Target: HTH arsR-type domain-containing protein, from Pseudomonadota: MATKKPTPSAAKAKPVAKKSAAVKKPAAKKTPAKSVKASPNDAQKGSDLDEMFDLAAETFRVMSAPMRLKIINCLCTEEKNVGQLLEEIDTTQPNMSQHLNTLFKSKILGRRREGVQIYYRIINERVVTLCRAVCTQIAIDSDIAHE
Starting binder, a 79-residue minibinder: NLGRRPVSRRRARRIKRRIMRMLTNDEDLIDEVLREFDRKFDRMLRRTGNEEKDEITYDELFPIAMEMHDIFDYLVANQ

This is the structural model for those sequences.
């Protein structure tokens, strides 16, 4: 006796056309108003630090959507395909796919193909740790407030 | 100073169970994690001399709750 499974409803497809003319910006050299000569190591260290904060800010930006946090939570213990995620998260397939692509392009998720299915997994485990720390503190704070 | 307020074992387990239910619907797995939570709670009580009150502070609860995520990951990986 076969068990019926509900199929996620078809969502309106929203194609995102990526047709744009590239507009080149000419590089403009700006002269600093005042500068203190730095050693080569100090200049390299400053550039490395700026790059680190840029990458961190991008990670936080990608994490700043409730839907993406729900996806990370669902994937923390095992890889899942889109159908499995839609069983746990109430959203449409196009919306899920958009968020999965954002997480994939940001290197938070990896993916593999198995037949016609694509399975996503977390490859940046530090993102899971950050989500868990914030959610744990929120749960604790919520309990204090209801005392 | 809110983190220095006491929290009973019962309330701490309720907080952690709520967190665990965000991760899994497997009640047997949740119960296994909570047994490890109880062991960590007991250790903290002995370390702080609060065994008779059966209470720790909220600041002391946070690291225990975070350790339980590691235990959860271990149990899932070894199913």
């Amino acid at each position: 006796m076969a068990t019926k499974k509900p199929t996620p409803s078809a969502a309106k497809a929203k194609p995102v056309a990526k047709k744009s003319a590239a507009v080149k910006k000419p590089a403009a050299k700006k002269t600093p108003a005042k500068s203190v000569k730095a050693s080569p190591n100090d200049a390299q260290k400053g550039s490395d630090l700026d790059e680190m904060f840029d990458l961190a800010a991008e990670t936080f930006r990608v994490m700043s959507a409730p839907m993406r946090l729900k996806i990370i939570n669902c994937l923390c213990t095992e890889e899942k395909n889109v159908g499995q995620l839609l069983e746990e998260i109430d959203t449409t397939q196009p919306n899920m796919s958009q968020h999965l692509n954002t997480l994939f392009k940001s290197k938070i998720l990896g993916r593999r193909r198995e037949g016609v299915q694509i399975y996503y997994r977390i490859i940046n485990e530090r993102v899971v740790t950050l989500c868990r720390a914030v959610c744990t503190q929120i749960a604790i704070d919520s309990d204090i407030a209801h005392e | 100073n809110l983190g220095r307020r006491p929290v009973s074992r019962r309330r701490a387990r309720r907080i952690k169970r709520r967190i665990m239910r965000m991760l899994t619907n497997d009640e047997d797995l949740i119960d296994e994690v909570l047994r490890e939570f109880d062991r960590k709670f007991d250790r903290m009580l002995r370390r702080t001399g609060n065994e008779e009150k059966d209470e720790i502070t909220y600041d002391e609860l946070f690291p225990i709750a975070m350790e339980m995520h590691d235990i959860f990951d271990y149990l899932v990986a070894n199913q």

The structures and binding effects described here are computed predictions, not laboratory measurements.

## Step 1: L2A and M66F

The first template was the starting binder, and two replacements were made in it: L2A in the N-terminal loop and M66F in helix 3. Predicted affinity for the target after L2A and M66F was essentially unchanged, so the template stayed as it was. In the template, L2 lay against target I144, and the smaller A2 still reached it. M66 had touched R132, A133 and T136 of the target; F66 kept the first two and lost T136. Both new side chains are nonpolar like the old ones, which may be why the swap was tolerated.

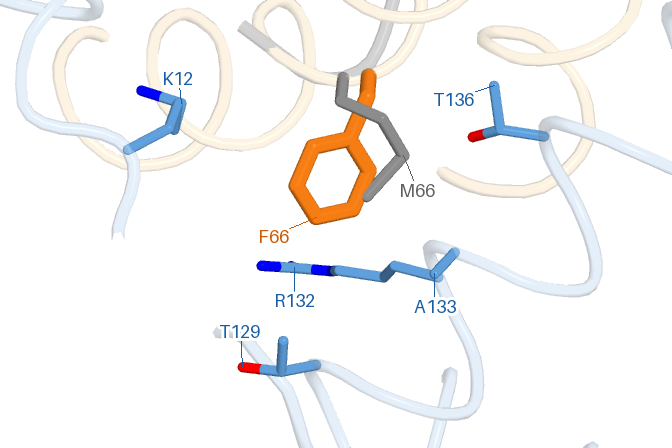
M66F in close-up, with the old side chain in gray, the new one in orange and target residues including R132, A133 and T136 in blue. Each close-up shows one of several predicted models, with close polar atoms joined by dashes; the text goes by what most predictions agree on, which may be fewer bonds.

## Step 2: R11Y

One replacement was made in helix 1: R11Y. From what the model says, R11Y likely diminishes binding by a large margin, and the template was kept. The side chain of R11 had formed a salt bridge with target D143 and a hydrogen bond to that residue's backbone. With Y11 the model gave no reliable placement, so no new contacts can be read. Tyrosine is uncharged at neutral pH, and the loss of a positive charge facing an acidic residue probably accounts for much of the drop.

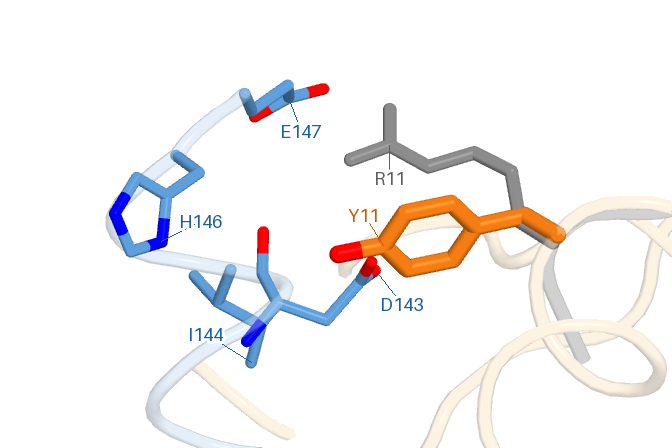
R11Y, with the variant laid onto the earlier design's pose, near target residues D143, I144, H146 and E147.

## Step 3: R11M and L23F

Two replacements in helix 1 were combined: R11M and L23F. Together they seem to diminish affinity, by a plain rather than a large predicted margin, and the template did not change. R11 had the D143 contacts described in step 2, while L23, near the end of the helix, had only slight contact with target N73 and C76. Neither new residue was placed reliably. Methionine, like tyrosine, cannot supply arginine's charge, which is a likely part of the loss; the share due to L23F cannot be separated.

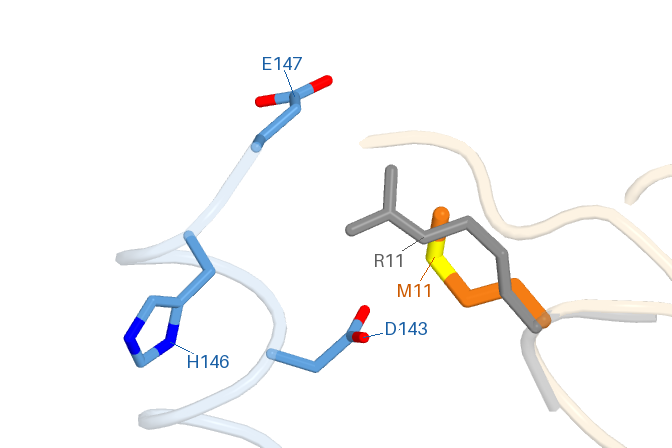
R11M, with the variant laid onto the earlier design's pose, near target residues D143, H146 and E147.

## Step 4: R14N and I15M

Two neighbors in helix 1 were replaced: R14N and I15M. Predicted affinity for the target after R14N and I15M was greatly reduced, and the template was retained. R14 had formed a second salt bridge with target D143, and I15 had rested against A139 and D143. The variant's pose was too uncertain to show what replaced these contacts. Asparagine is polar but uncharged, so a lost ionic attraction to D143 may have contributed. Because the two changes came together, I15M may share the blame.

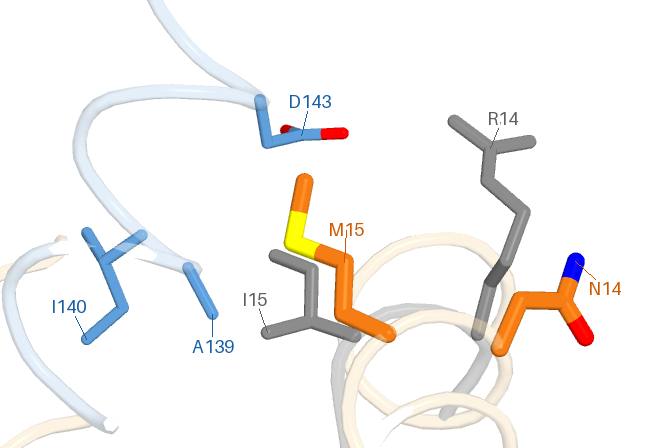
R14N and I15M, with the variant laid onto the earlier design's pose, near target residues A139, I140 and D143.

## Step 5: Y58M and F72M

Two aromatic residues of helix 3 were replaced with methionine: Y58M and F72M. From what the model says, the pair likely diminishes binding severely, and the template stood. Y58 had lain against target I140, D143 and I144 and had hydrogen-bonded to D143; F72 had touched T77, in a target loop. Neither methionine was placed with confidence. Methionine lacks both the aromatic ring and the hydroxyl group of tyrosine, so either loss at position 58 could matter, as could the change at position 72.

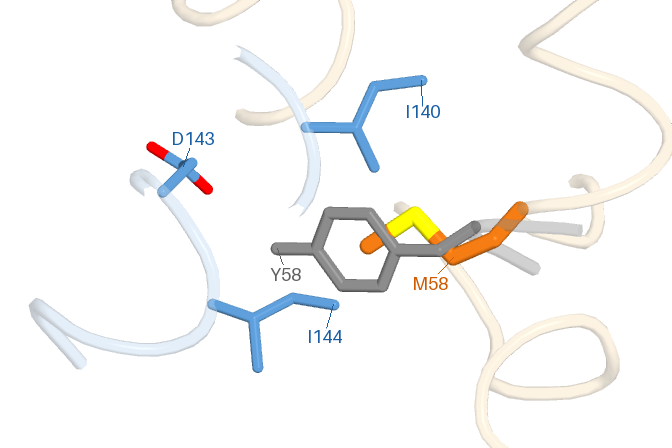
Y58M in close-up, with target residues I140, D143 and I144.

## Step 6: F62L and H69W

Two more helix 3 residues were replaced: F62L and H69W. This pair seems to leave affinity intact, according to the prediction, and the template was not updated. F62 had touched target A133, T136, Q137 and I140; the smaller L62 kept all but A133. H69 had rested against R132 and hydrogen-bonded to both R132 and T136. W69 kept the contact with R132 and the bond to T136, but not the bond to R132. Elsewhere, L23 gained contact with N73, while R11 lost its hydrogen bond to the backbone of D143. Most of the local contacts survived, which fits the small net effect.

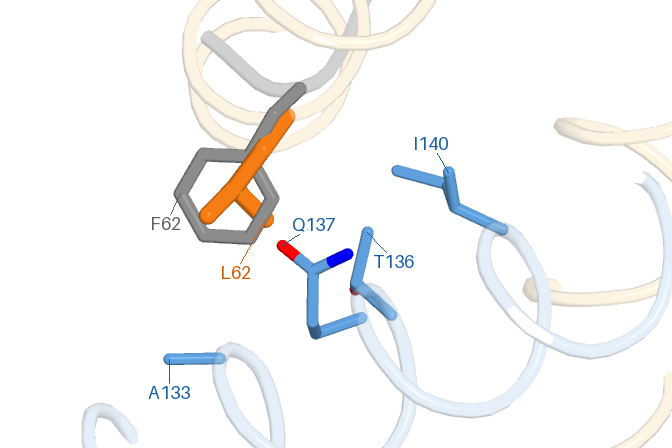
F62L in close-up, with target residues A133, T136, Q137 and I140.

## Step 7: H69Y

Position 69 was changed again, this time alone: H69Y. Predicted affinity for the target after H69Y was greatly improved, and the variant became the new template. Y69 rested against target R132 and hydrogen-bonded to T136, giving up histidine's bond to R132. M22 gained contact with C135, while I15 lost A139 and I19 lost T136. Tyrosine offers an aromatic face to R132 and a polar group to T136, which probably suits this spot. That is only a partial explanation, since W69 made similar contacts in step 6 without a gain, though F62L was present there too.

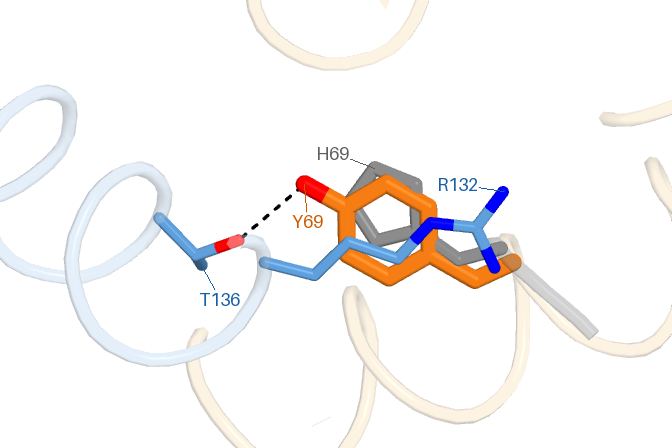
H69Y, with the old binder laid onto the new pose, near target residues R132 and T136.

## Step 8: M68L and I71Y

Two helix 3 residues with no lasting contact with the target were replaced: M68L and I71Y. From what the model says, the pair likely enhances binding, a plain gain over the H69Y template, and it was carried forward. Neither L68 nor Y71 touched the target. Elsewhere, I19 regained T136, while R11 lost contact with E147 and M22 lost C135. These mixed shifts do not explain the improvement, and the two changes cannot be credited separately.

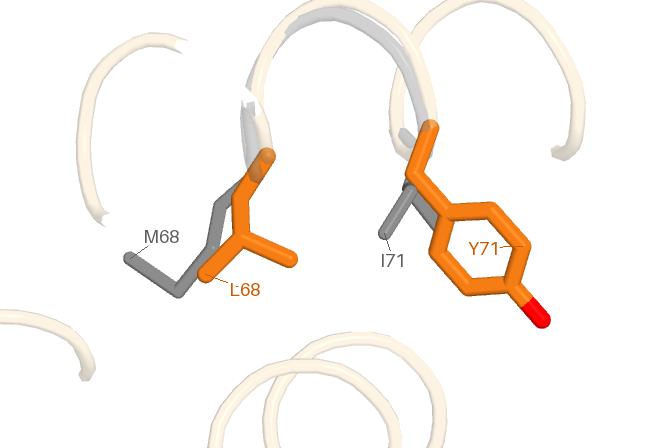
M68L and I71Y in close-up, with no target residue close enough to be drawn.

## Step 9: Y58F and Y69R

Two tyrosines of helix 3 were replaced: Y58F and Y69R. Together they seem to diminish affinity sharply in the prediction, so the template from step 8 remained. Y58 now touched target I140 and I144 and hydrogen-bonded to D143 and E147; Y69 lay against R132 and bonded to T136. Neither replacement was placed reliably. F58 lacks the hydroxyl group, and R69 would bring a positive charge toward the positively charged R132. Either could be costly, and this step cannot tell them apart.

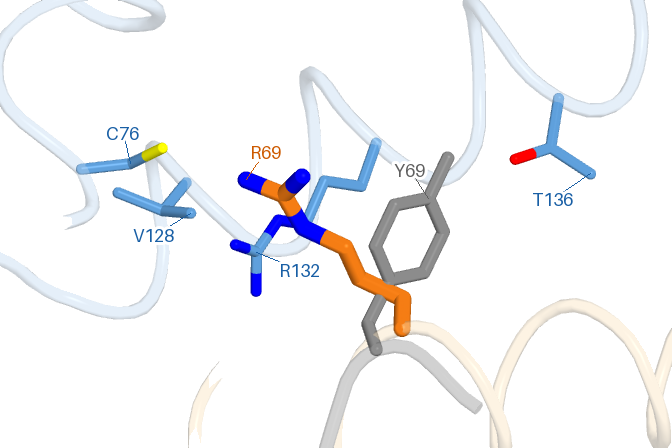
Y69R, with the variant laid onto the earlier design's pose, near target residues C76, V128, R132 and T136.

## Step 10: D59N and Y69T

Two further changes in helix 3 were D59N and Y69T. Predicted affinity for the target after D59N and Y69T was greatly reduced, and the template was unchanged. Position 59 had no lasting contact with the target before or after. T69 still touched R132, but the hydrogen bond to T136 was gone. Threonine is much smaller than tyrosine and has no aromatic ring, so it probably fills this site poorly, although D59N had not yet been separated from it.

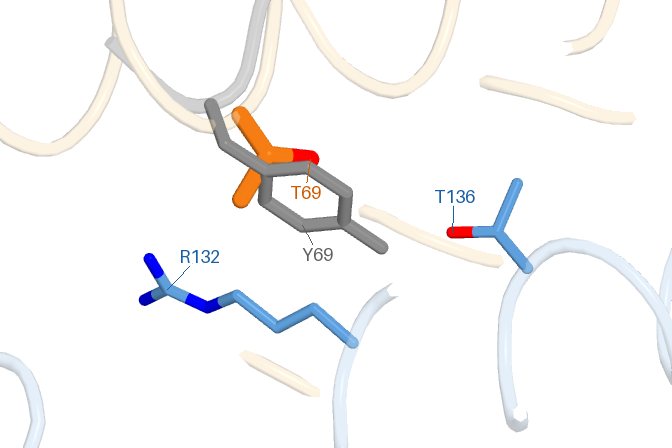
Y69T in close-up, with target residues R132 and T136.

## Step 11: N25D and D59N

D59N was then paired with N25D, in the loop after helix 1. From what the model says, N25D and D59N likely have no effect on binding, and the template stayed in place. Neither position held a lasting contact with the target in either version; the one listed shift was a gained contact between R11 and target E147. With so little change at the interface, a neutral result is unsurprising. It also makes Y69T the likelier source of the loss in step 10, unless N25D was masking a cost here.

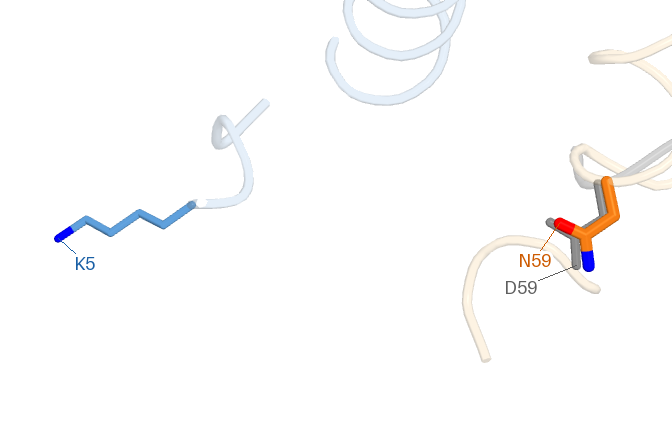
D59N in close-up, with target residue K5.

## Step 12: R11L

Position 11 was tested alone once more: R11L. The replacement seems to diminish affinity by a large predicted margin, and the template was kept. R11 had touched D143 and formed a salt bridge with it; L11 made only slight contact with D143 and E147. R18 picked up a salt bridge with D143, but Y58 lost its hydrogen bond to D143 and M66 lost T136. Leucine is nonpolar and uncharged, a poor match for two acidic residues, and the new salt bridge from R18 evidently did not make up for it in the prediction.

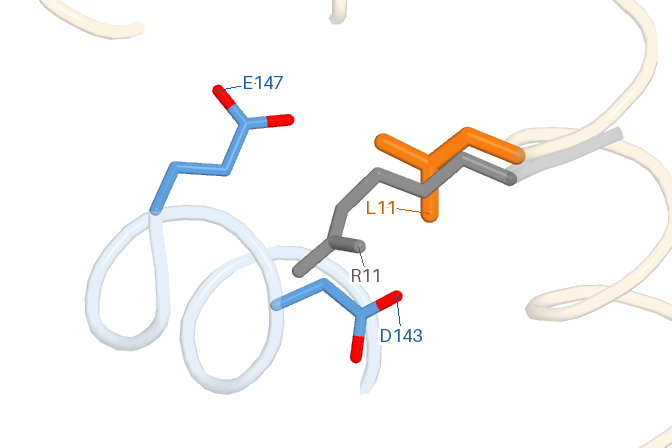
R11L in close-up, with target residues D143 and E147.

## Step 13: S8N and P63D

Two positions without lasting target contact were replaced: S8N in the short strand near the N-terminus, and P63D in helix 3. Predicted affinity for the target after S8N and P63D was improved, a plain gain, and the variant became the new template. Neither N8 nor D63 touched the target steadily. R11 gained contact with E147, while M66 lost T136. The first shift is favorable on its face, but the contacts do not settle why the pair helped, or which member mattered.

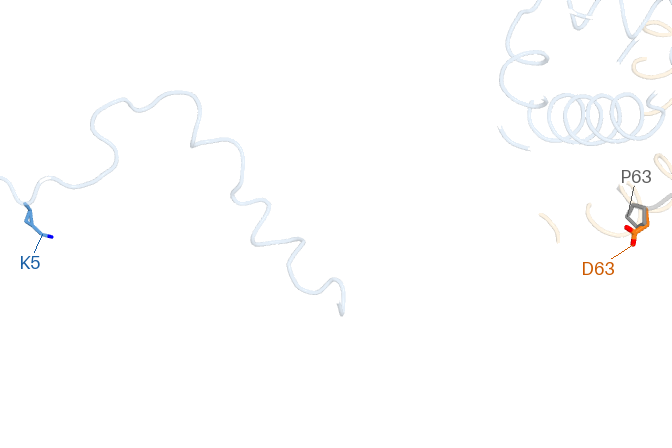
P63D in close-up, with target residue K5.

## Step 14: L23P and R43I

L23P, near the end of helix 1, was combined with R43I in helix 2. From what the model says, the pair likely diminishes binding severely, and the template from step 13 was retained. L23 had made slight contact with target N73 and C76, while R43 had no steady one. Neither new residue was placed reliably. Proline's ring restricts the backbone, which may disturb this end of the helix, but R43I could also have contributed.

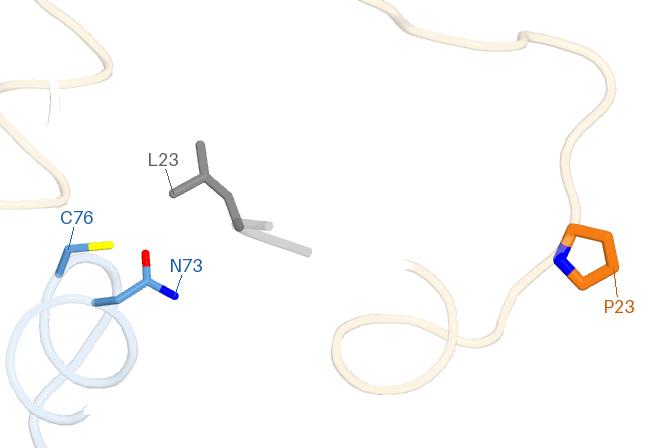
L23P, with the variant laid onto the earlier design's pose, near target residues N73 and C76.

## Step 15: R4G and L23P

L23P was next paired with R4G, in the N-terminal loop. The two seem to diminish affinity, a plain predicted loss, and the template did not change. Position 4 had no lasting contact with the target in either version, and P23 lost the slight contact that L23 had made. Nearby, the backbone of M22 lost its hydrogen bond to target N73; farther off, Y69 lost its bond to T136. The loss beside position 23 fits the idea that proline disturbs the local backbone.

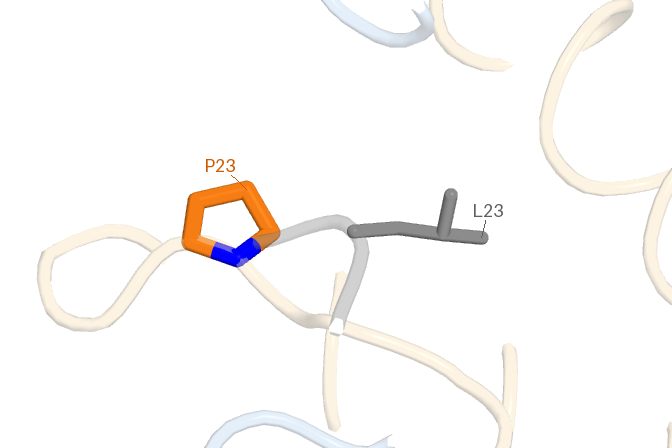
L23P, with the old binder laid onto the new pose and no target residue close enough to be drawn.

## Step 16: L23P and E27D

L23P was also combined with E27D, at the start of the binder's second helix. Predicted affinity for the target after L23P and E27D was greatly reduced, and the template stood. E27 had made no steady contact with the target, and neither new residue was placed with confidence. E27D keeps the negative charge and only shortens the side chain, so L23P, shared by three losing pairs, is the more likely cause.

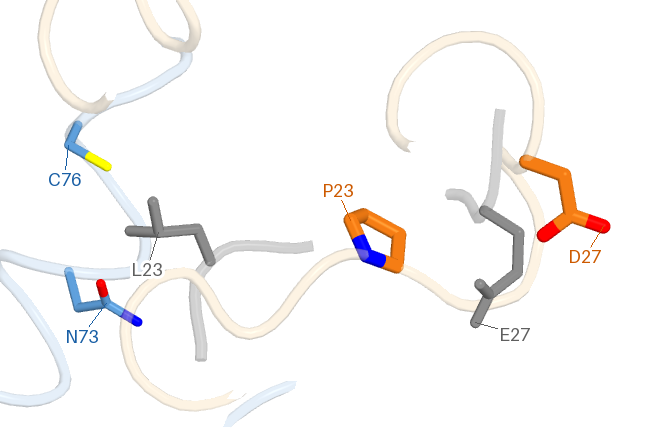
L23P and E27D, with the variant laid onto the earlier design's pose, near target residues N73 and C76.

## The resulting design

The best design was the template from step 13, which carries S8N, P63D, M68L, H69Y and I71Y. Its predicted affinity is far better than that of the starting binder.

Final binder: NLGRRPVNRRRARRIKRRIMRMLTNDEDLIDEVLREFDRKFDRMLRRTGNEEKDEITYDELFDIAMELYDYFDYLVANQ

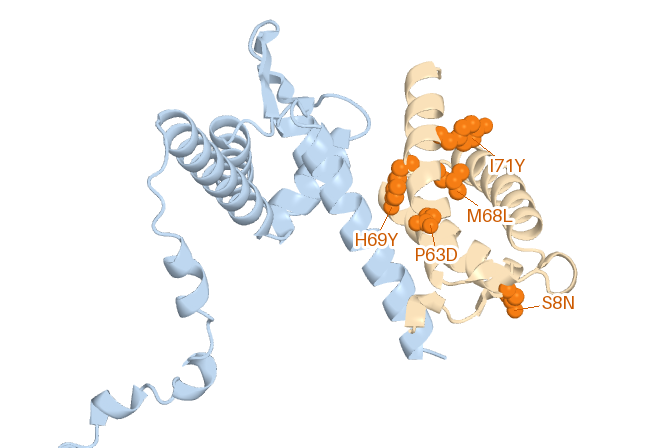
The whole final complex, with the target in pale blue, the binder in pale orange and the side chains that differ from the start as orange spheres.

## What this target wants from a binder

The predictions favor positive charge on helix 1 facing target D143 and E147. Position 11 is the clearest case: tyrosine and leucine each failed there alone, and methionine failed alongside L23F. R14 probably matters for the same reason, though it was tested only together with I15.

On helix 3, position 69 favors tyrosine, which meets R132 and T136. Arginine and threonine there accompanied large losses, and tryptophan, paired with F62L, brought no gain. Y58 is best kept, since both variants lacking its hydroxyl group did badly, though always with a second change. Around A133, T136 and I140 the binder needs nonpolar bulk, with some latitude: F62L and M66F were each tolerated in their pairs.

Proline is best avoided at position 23, where every pair containing it lost predicted affinity. Finally, positions away from the interface deserve attention: M68L with I71Y, and S8N with P63D, each brought a predicted gain without touching the target, for reasons the contacts leave open.